The target was the glycoside hydrolase family 13 N-terminal domain-containing protein from Kordia, possibly just one domain of it. Its binding site combined strands and loops, with acidic side chains set among small hydrophobic patches.

Target sequence: MKQLKIIVATLVLFSIASCVQETHEKSITFKVDMNAIDNAQNVGMKGNFTNPSWQKMIPLTDENNDGIYEVTIRRKTASNAIQFKFVNQNEHYELRDQPNRSLKLEYKPQTITYETIFDVKEATITTK

Starting binder, a 112-residue nanobody: EVQLVESGGGLVQAGGSLRLSCVASGINSDLIYMAWYRQPPGNERDWVATIFRETTVYADSVKGRFTVSRDNAKNTLYLQMNSLEPEDTATYYCWDRFRRIWGQGTLVTVSS

Co-folded model of the target and the binder:
Amino acid sequence: MKQLKIIVATLVLFSIASCVQETHEKSITFKVDMNAIDNAQNVGMKGNFTNPSWQKMIPLTDENNDGIYEVTIRRKTASNAIQFKFVNQNEHYELRDQPNRSLKLEYKPQTITYETIFDVKEATITTK
Amino acid sequence: EVQLVESGGGLVQAGGSLRLSCVASGINSDLIYMAWYRQPPGNERDWVATIFRETTVYADSVKGRFTVSRDNAKNTLYLQMNSLEPEDTATYYCWDRFRRIWGQGTLVTVSS
Repeated sequence: MKQLKIIVATLVLFSIASCVQETHEKSITFKVDMNAIDNAQNVGMKGNFTNPSWQKMIPLTDENNDGIYEVTIRRKTASNAIQFKFVNQNEHYELRDQPNRSLKLEYKPQTITYETIFDVKEATITTK
Repeated sequence: EVQLVESGGGLVQAGGSLRLSCVASGINSDLIYMAWYRQPPGNERDWVATIFRETTVYADSVKGRFTVSRDNAKNTLYLQMNSLEPEDTATYYCWDRFRRIWGQGTLVTVSS
């Protein structure tokens, strides 16, 4: 009967370890072309991955002064997708009355570049 | 390797038209994400127009007067410039967004 307690304790520990979901490193570079926007300022993005979700703006910057705003986000996550939109002037969402952008994520480390034009739903996604 | 070469610039009277060409050479390109910029004398480089897949977008100052197009069989991007004004005087550059390369530029001078 002493072996039964050890077997049960071993099964409980194994079950607890099996419930832990692995996270994987994502490095996602977002690029949005703002050249067609008359008053591009305080450009950013909001999404279901921000904290709080859809409230905190992640700023994008135009270091090259070419009208292309960029940010690289590094996160460990087990999520299989993210939802987001770009914003101008802190609060003005792109793609008015259209679905959020979606980027599928794989269950492995990824380096991704997402490129688009503000208010254009098409995008180019490059993975390494 | 890949080069962009603009041509078609020159001297034109106000109200006239020009067609600029940008030929991609070296490696075949599908010209999916291309742009035109211009640099007026003594000024910063300004965005003119972009073509991204099937979408074209234009600066307000050129809407209705300028048209971007491409011919993938010739690896060529075009800028059709109509109703030219003296303020359109600049060196015009094409830009390949994905390859991050600039052309050498072609000078357009619009006289009154």

All structures and binding outcomes described here were computed rather than measured. Residues are numbered sequentially along each chain, not by an antibody scheme.

On the target, the site comprised strand residues Asp33, Ile68, Glu115, Thr116, Ile117 and Thr124, and loop residues Asn35, Ala36, Asp38, Asp66, Val120, Glu122 and Ala123. Every substitution was made in the binder, and each variant was compared with the template, the best design up to that point.

The first variant, Tyr33Lys, replaced a CDR1 tyrosine that hydrogen-bonded to the target's Asp33. Predicted binding was reduced, and the complex could not be modelled reliably. Lysine can pair with aspartate, but its flexible chain was apparently a poor substitute for the ring.

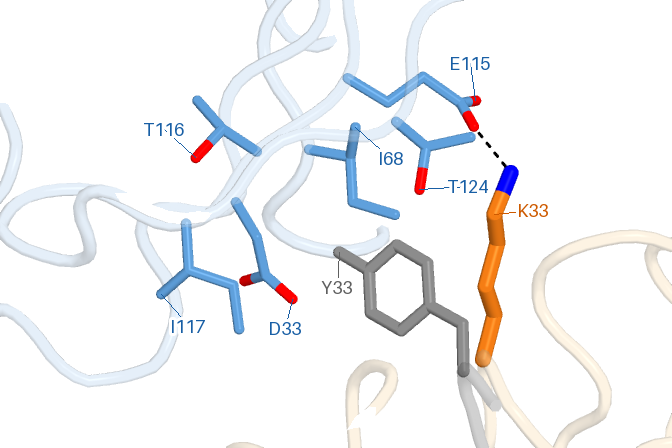
Tyr33Lys near target Asp33, Glu115 and Ile117, with the old side chain gray, the new one orange and target residues blue. Here and below, any dashes link polar atoms that lie close in one sampled model; the text goes by what most predictions agree on, which may be fewer bonds.

Tyr33Leu exchanged the same hydrogen-bonding tyrosine for a branched aliphatic residue. The modelled interface deteriorated, leaving the binder's position uncertain. Hydrophobicity alone seemed insufficient here.

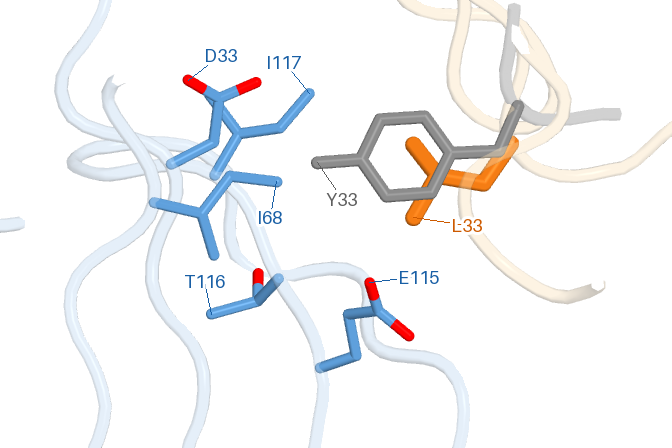
Tyr33Leu with target Asp33, Ile68 and Ile117.

In CDR2, Arg53Ser shortened a side chain that hydrogen-bonded to target Thr124. Predicted affinity decreased, and no dependable binding mode emerged. Serine was probably too short to reach that surface.

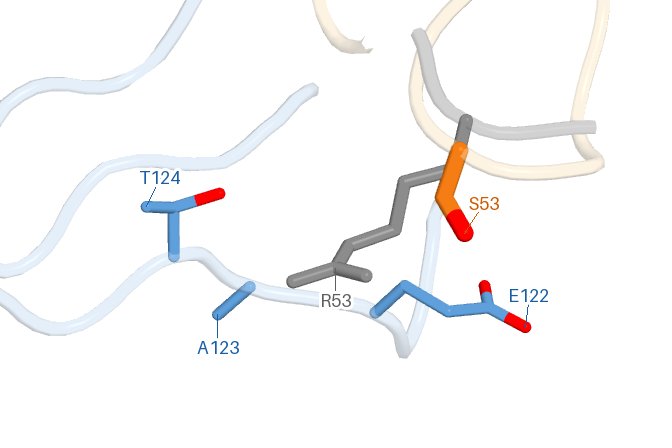
Arg53Ser beside target Glu122, Ala123 and Thr124.

Tyr33His put a smaller, polar ring in place of the tyrosine bonded to target Asp33. Predicted binding was essentially unchanged. The histidine instead lay against target Glu115 and hydrogen-bonded to it. Elsewhere, binder Arg100 gained a salt bridge to target Glu70, while binder Phe98 lost contact with Glu115. These changes may have balanced out, and the template stayed as it was.

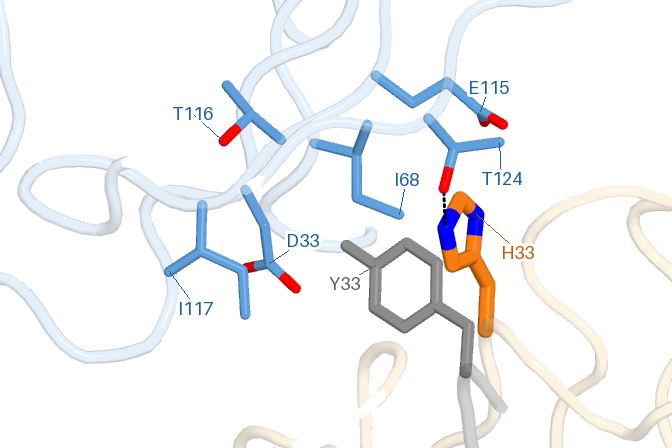
Tyr33His among target Asp33, Glu115 and Ile117.

Phe52Ser removed a CDR2 ring that rested on target Ile117, Glu122 and Ala123. Predicted binding was reduced, with no trustworthy placement of the binder. A small polar residue would probably leave this patch uncovered.

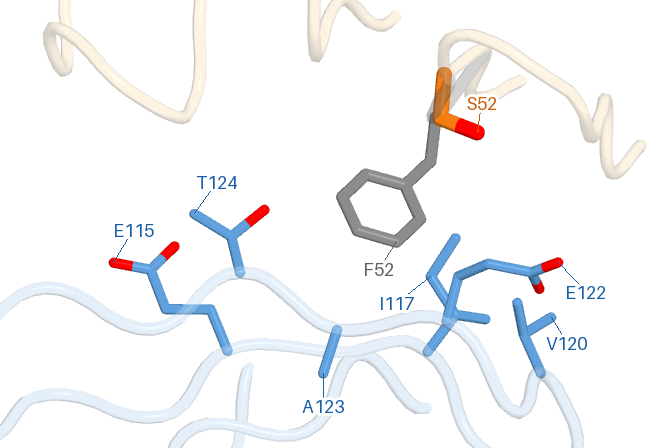
Phe52Ser, laid onto the earlier design's pose, with target Ile117, Glu122 and Ala123.

Arg53Phe traded the arginine bonded to target Thr124 for an aromatic ring. The modelled interface improved, and this variant became the template. The ring lay across target Glu122, Ala123 and Thr124, suggesting that broad coverage was worth more than the hydrogen bond. Binder Phe52 also reached target Val120, and binder Arg97 formed a salt bridge with target Glu115, which binder Phe98 no longer touched.

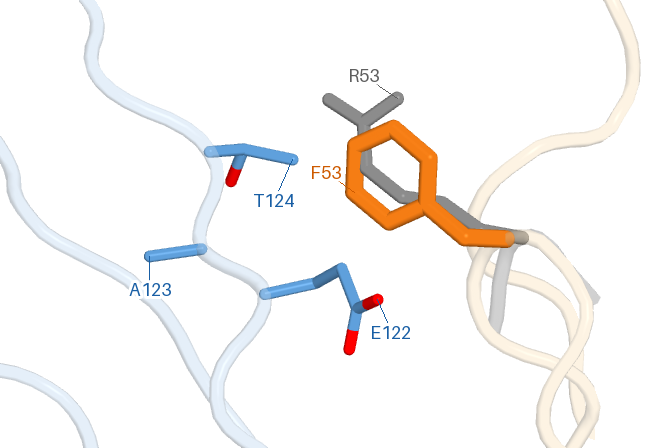
Arg53Phe with target Glu122, Ala123 and Thr124.

Phe52Gln altered a residue that now contacted target Thr116, Ile117, Val120, Glu122, Ala123 and Thr124. Predicted affinity decreased sharply, and the complex became uncertain. A flexible amide was probably a poor match for the nonpolar groups beneath the ring.

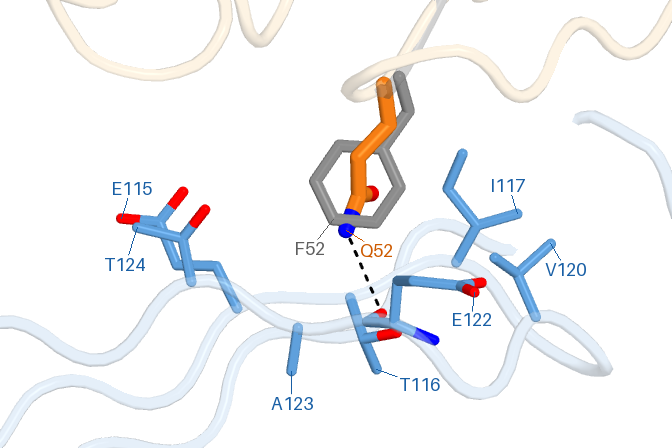
Phe52Gln near target Ile117, Val120 and Ala123.

Tyr33Trp/Phe52Met enlarged the ring bonded to target Asp33 and replaced the ring covering the patch around target Ile117. The modelled interface deteriorated, and no reliable arrangement was found. Tryptophan may have been too bulky or methionine too flexible, but their effects could not be separated.

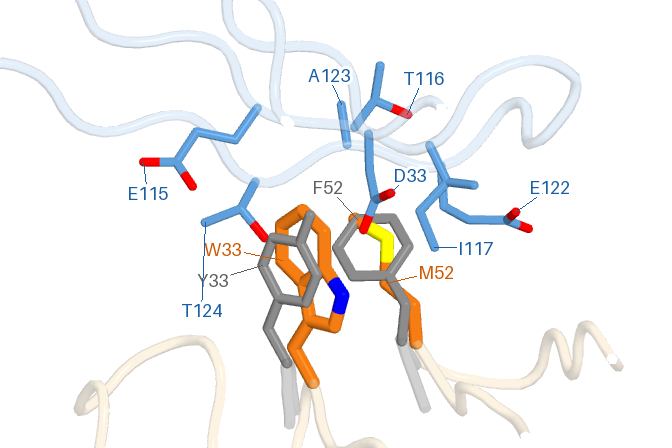
Tyr33Trp/Phe52Met with target Asp33, Ile117 and Ala123.

Tyr33Phe removed only the hydroxyl that bonded to target Asp33. Predicted affinity stayed about the same, so the template was retained. The phenylalanine leaned on target Ile117, while binder Tyr37 lost its hydrogen bond to the backbone of target Asp66. Together with the histidine result, this suggested that the ring mattered more than the bond to Asp33.

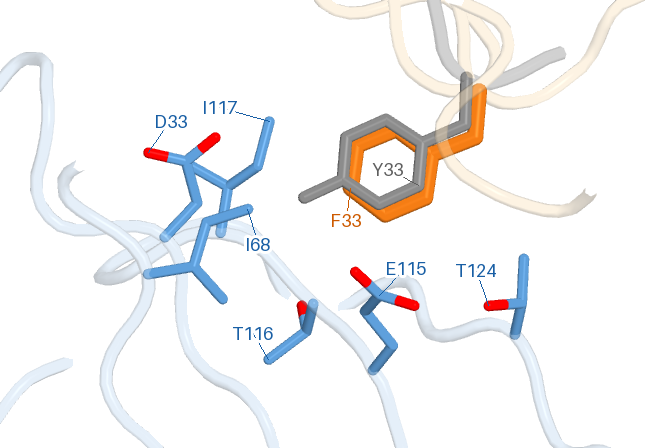
Tyr33Phe with target Asp33 and Ile117.

Phe52Asp introduced a negative charge where the ring had spanned target Ile117, Val120 and their neighbours. Predicted binding was greatly reduced, and the binder could not be placed with confidence. Besides covering less surface, aspartate would probably be costly to bury and might repel target Glu122.

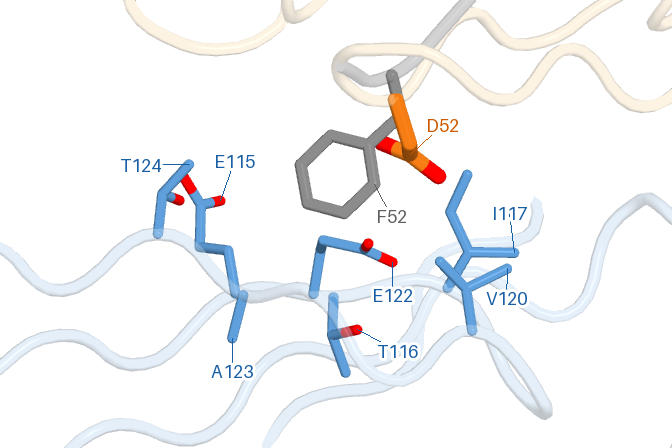
Phe52Asp, laid onto the earlier design's pose, near target Ile117, Val120 and Glu122.

Val57Lys/Phe98Asn changed a CDR2 valine touching target Ala36 and a CDR3 phenylalanine touching target Thr124. Predicted affinity increased, and both substitutions entered the template. Lys57 kept the Ala36 contact, while Asn98 hydrogen-bonded to Thr124. The new bond may have helped, as might a positive charge near an acidic site, but neither substitution was tested alone.

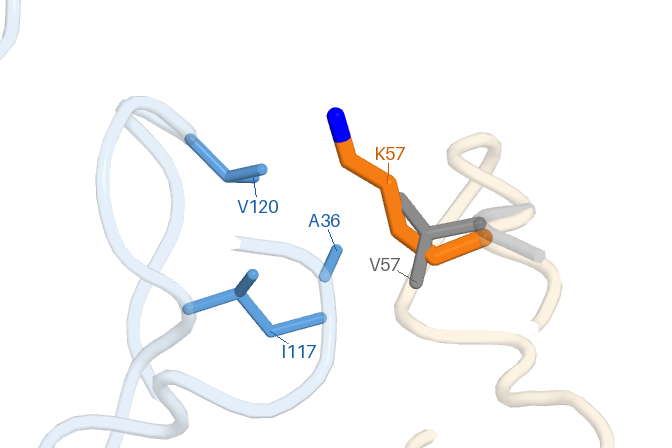
The Val57Lys substitution with target Ala36, Ile117 and Val120.

Next came Tyr33His/Arg100Lys. The tyrosine now only grazed target Asp33, Glu115, Thr116, Ile117 and Thr124, while the CDR3 arginine formed a salt bridge with target Glu115 and sat near the like charge of target Lys31. The modelled interface deteriorated markedly. His33 contacted Glu115, Lys100 remained near Lys31 without the salt bridge, and binder Phe52 and Phe53 both lost contact with Thr124. Keeping the repulsion while losing the attraction was a plausible cause, although histidine had been tolerated only in an earlier template and could have contributed.

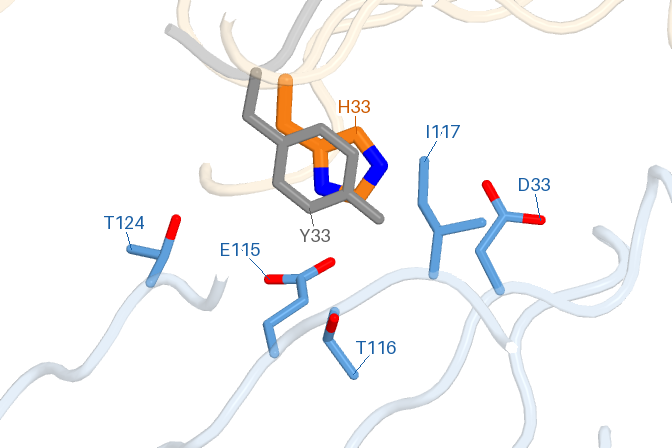
The Tyr33His substitution with target Asp33, Glu115 and Thr124.

Phe53Leu put an aliphatic side chain in place of the ring lying over target Glu122, Ala123 and Thr124. Predicted binding was reduced. Leucine kept only the Glu122 contact, and binder Arg97 came close to target Lys31. The smaller side chain apparently could not cover the same stretch.

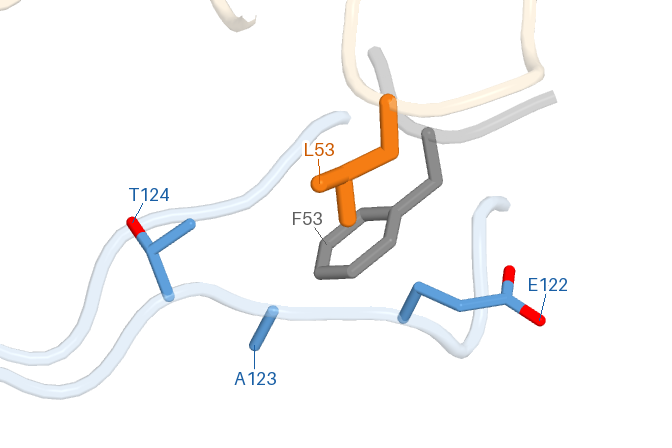
Phe53Leu beside target Glu122, Ala123 and Thr124.

Arg100Asn neutralised the residue that bridged to target Glu115 and lay near target Lys31. Predicted affinity increased substantially, making this variant the template. The asparagine made no persistent contact with the target. Relief of repulsion from Lys31 probably outweighed the lost salt bridge, something the earlier lysine could not have offered.

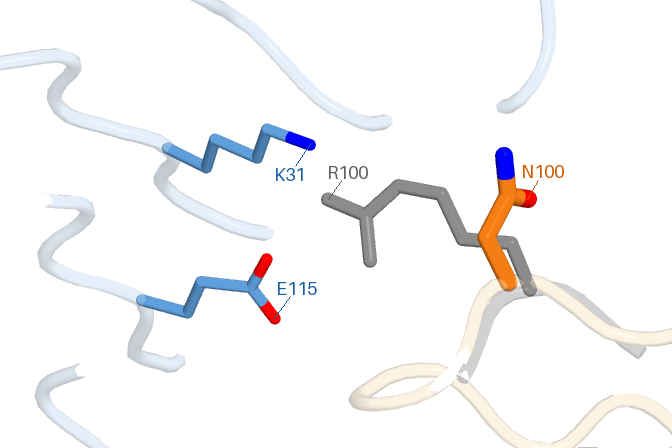
Arg100Asn with target Lys31 and Glu115.

In CDR2, Thr55Val swapped a hydroxyl for a methyl group on a residue touching target Val120. The modelled interface was about as good as before, and the substitution was not carried forward. Valine kept that contact, and binder Tyr33 gained one with target Ile117. The two similarly shaped side chains seemed interchangeable.

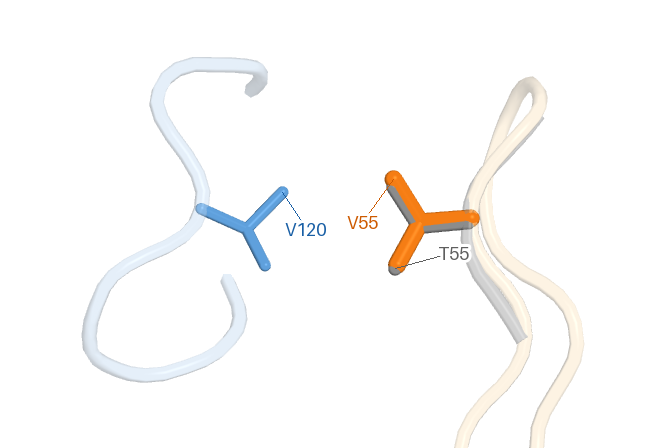
Thr55Val next to target Val120.

Tyr33Gln replaced the ring that lightly brushed target Asp33, Glu115 and nearby strand residues. Predicted binding was strongly reduced, with no convincing model of the complex. The tyrosine's faint contacts did not explain so large a loss; its ring may have helped to support neighbouring binder residues.

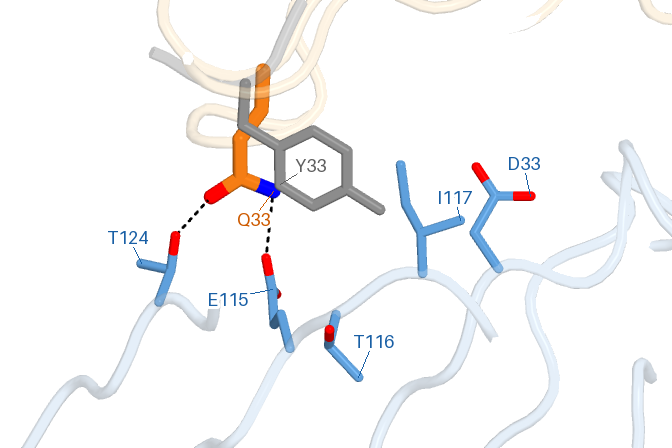
Tyr33Gln among target Asp33, Glu115 and Ile117.

Arg97Leu changed a CDR3 arginine that touched target Ile68, formed a salt bridge with target Glu115 and lay near target Lys31. Predicted binding was improved, and the substitution joined the template. Leucine preserved the Ile68 contact, and binder Asn98 gained a hydrogen bond to Glu115. The likely benefit was keeping a hydrophobic contact while removing another positive charge from beside Lys31.

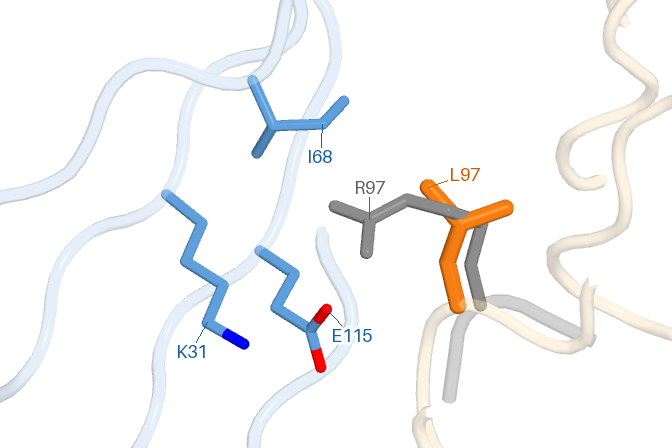
Arg97Leu with target Lys31, Ile68 and Glu115.

The best design overall carried Arg53Phe/Val57Lys/Arg97Leu/Phe98Asn/Arg100Asn. Its predicted binding was greatly improved over the start, and its interface was modelled with confidence.

Final sequence: EVQLVESGGGLVQAGGSLRLSCVASGINSDLIYMAWYRQPPGNERDWVATIFFETTKYADSVKGRFTVSRDNAKNTLYLQMNSLEPEDTATYYCWDLNRNIWGQGTLVTVSS

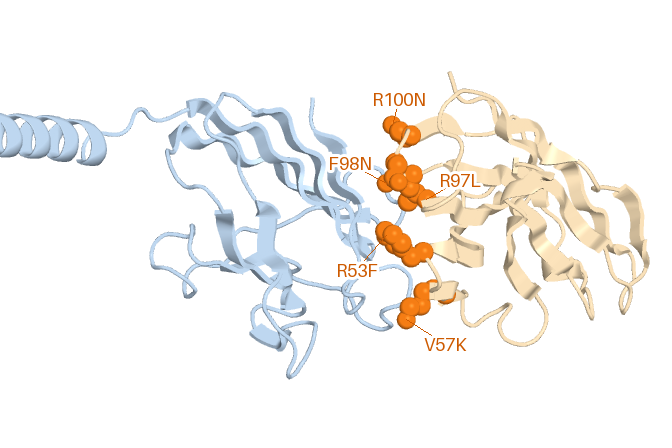
The whole final complex, with the target pale blue, the binder pale orange and side chains differing from the start as orange spheres.

For this target, the predictions favored phenylalanines at binder positions 52 and 53, covering the surface from target Ile117 and Val120 to Thr124. They also favored a modestly sized ring at binder position 33, where histidine or phenylalanine could each stand in for tyrosine as a single substitution. In CDR3, the preferred arrangement was uncharged: leucine at 97 against target Ile68, asparagine at 98 bonding to target Glu115 and Thr124, and asparagine at 100. Binder position 55 accepted threonine or valine, while Lys57 and Asn98 were supported only as a pair.

Binder Tyr37, Trp47 and Trp95, never varied, completed the interface around target Asn35, Ala36, Asp66 and Ile68, and binder Asp60 remained near the like charge of target Asp38. The predictions argued against replacing the rings at binder positions 33, 52 and 53 with small or flexible side chains, and against positive charge near target Lys31, even when it offered a salt bridge to Glu115.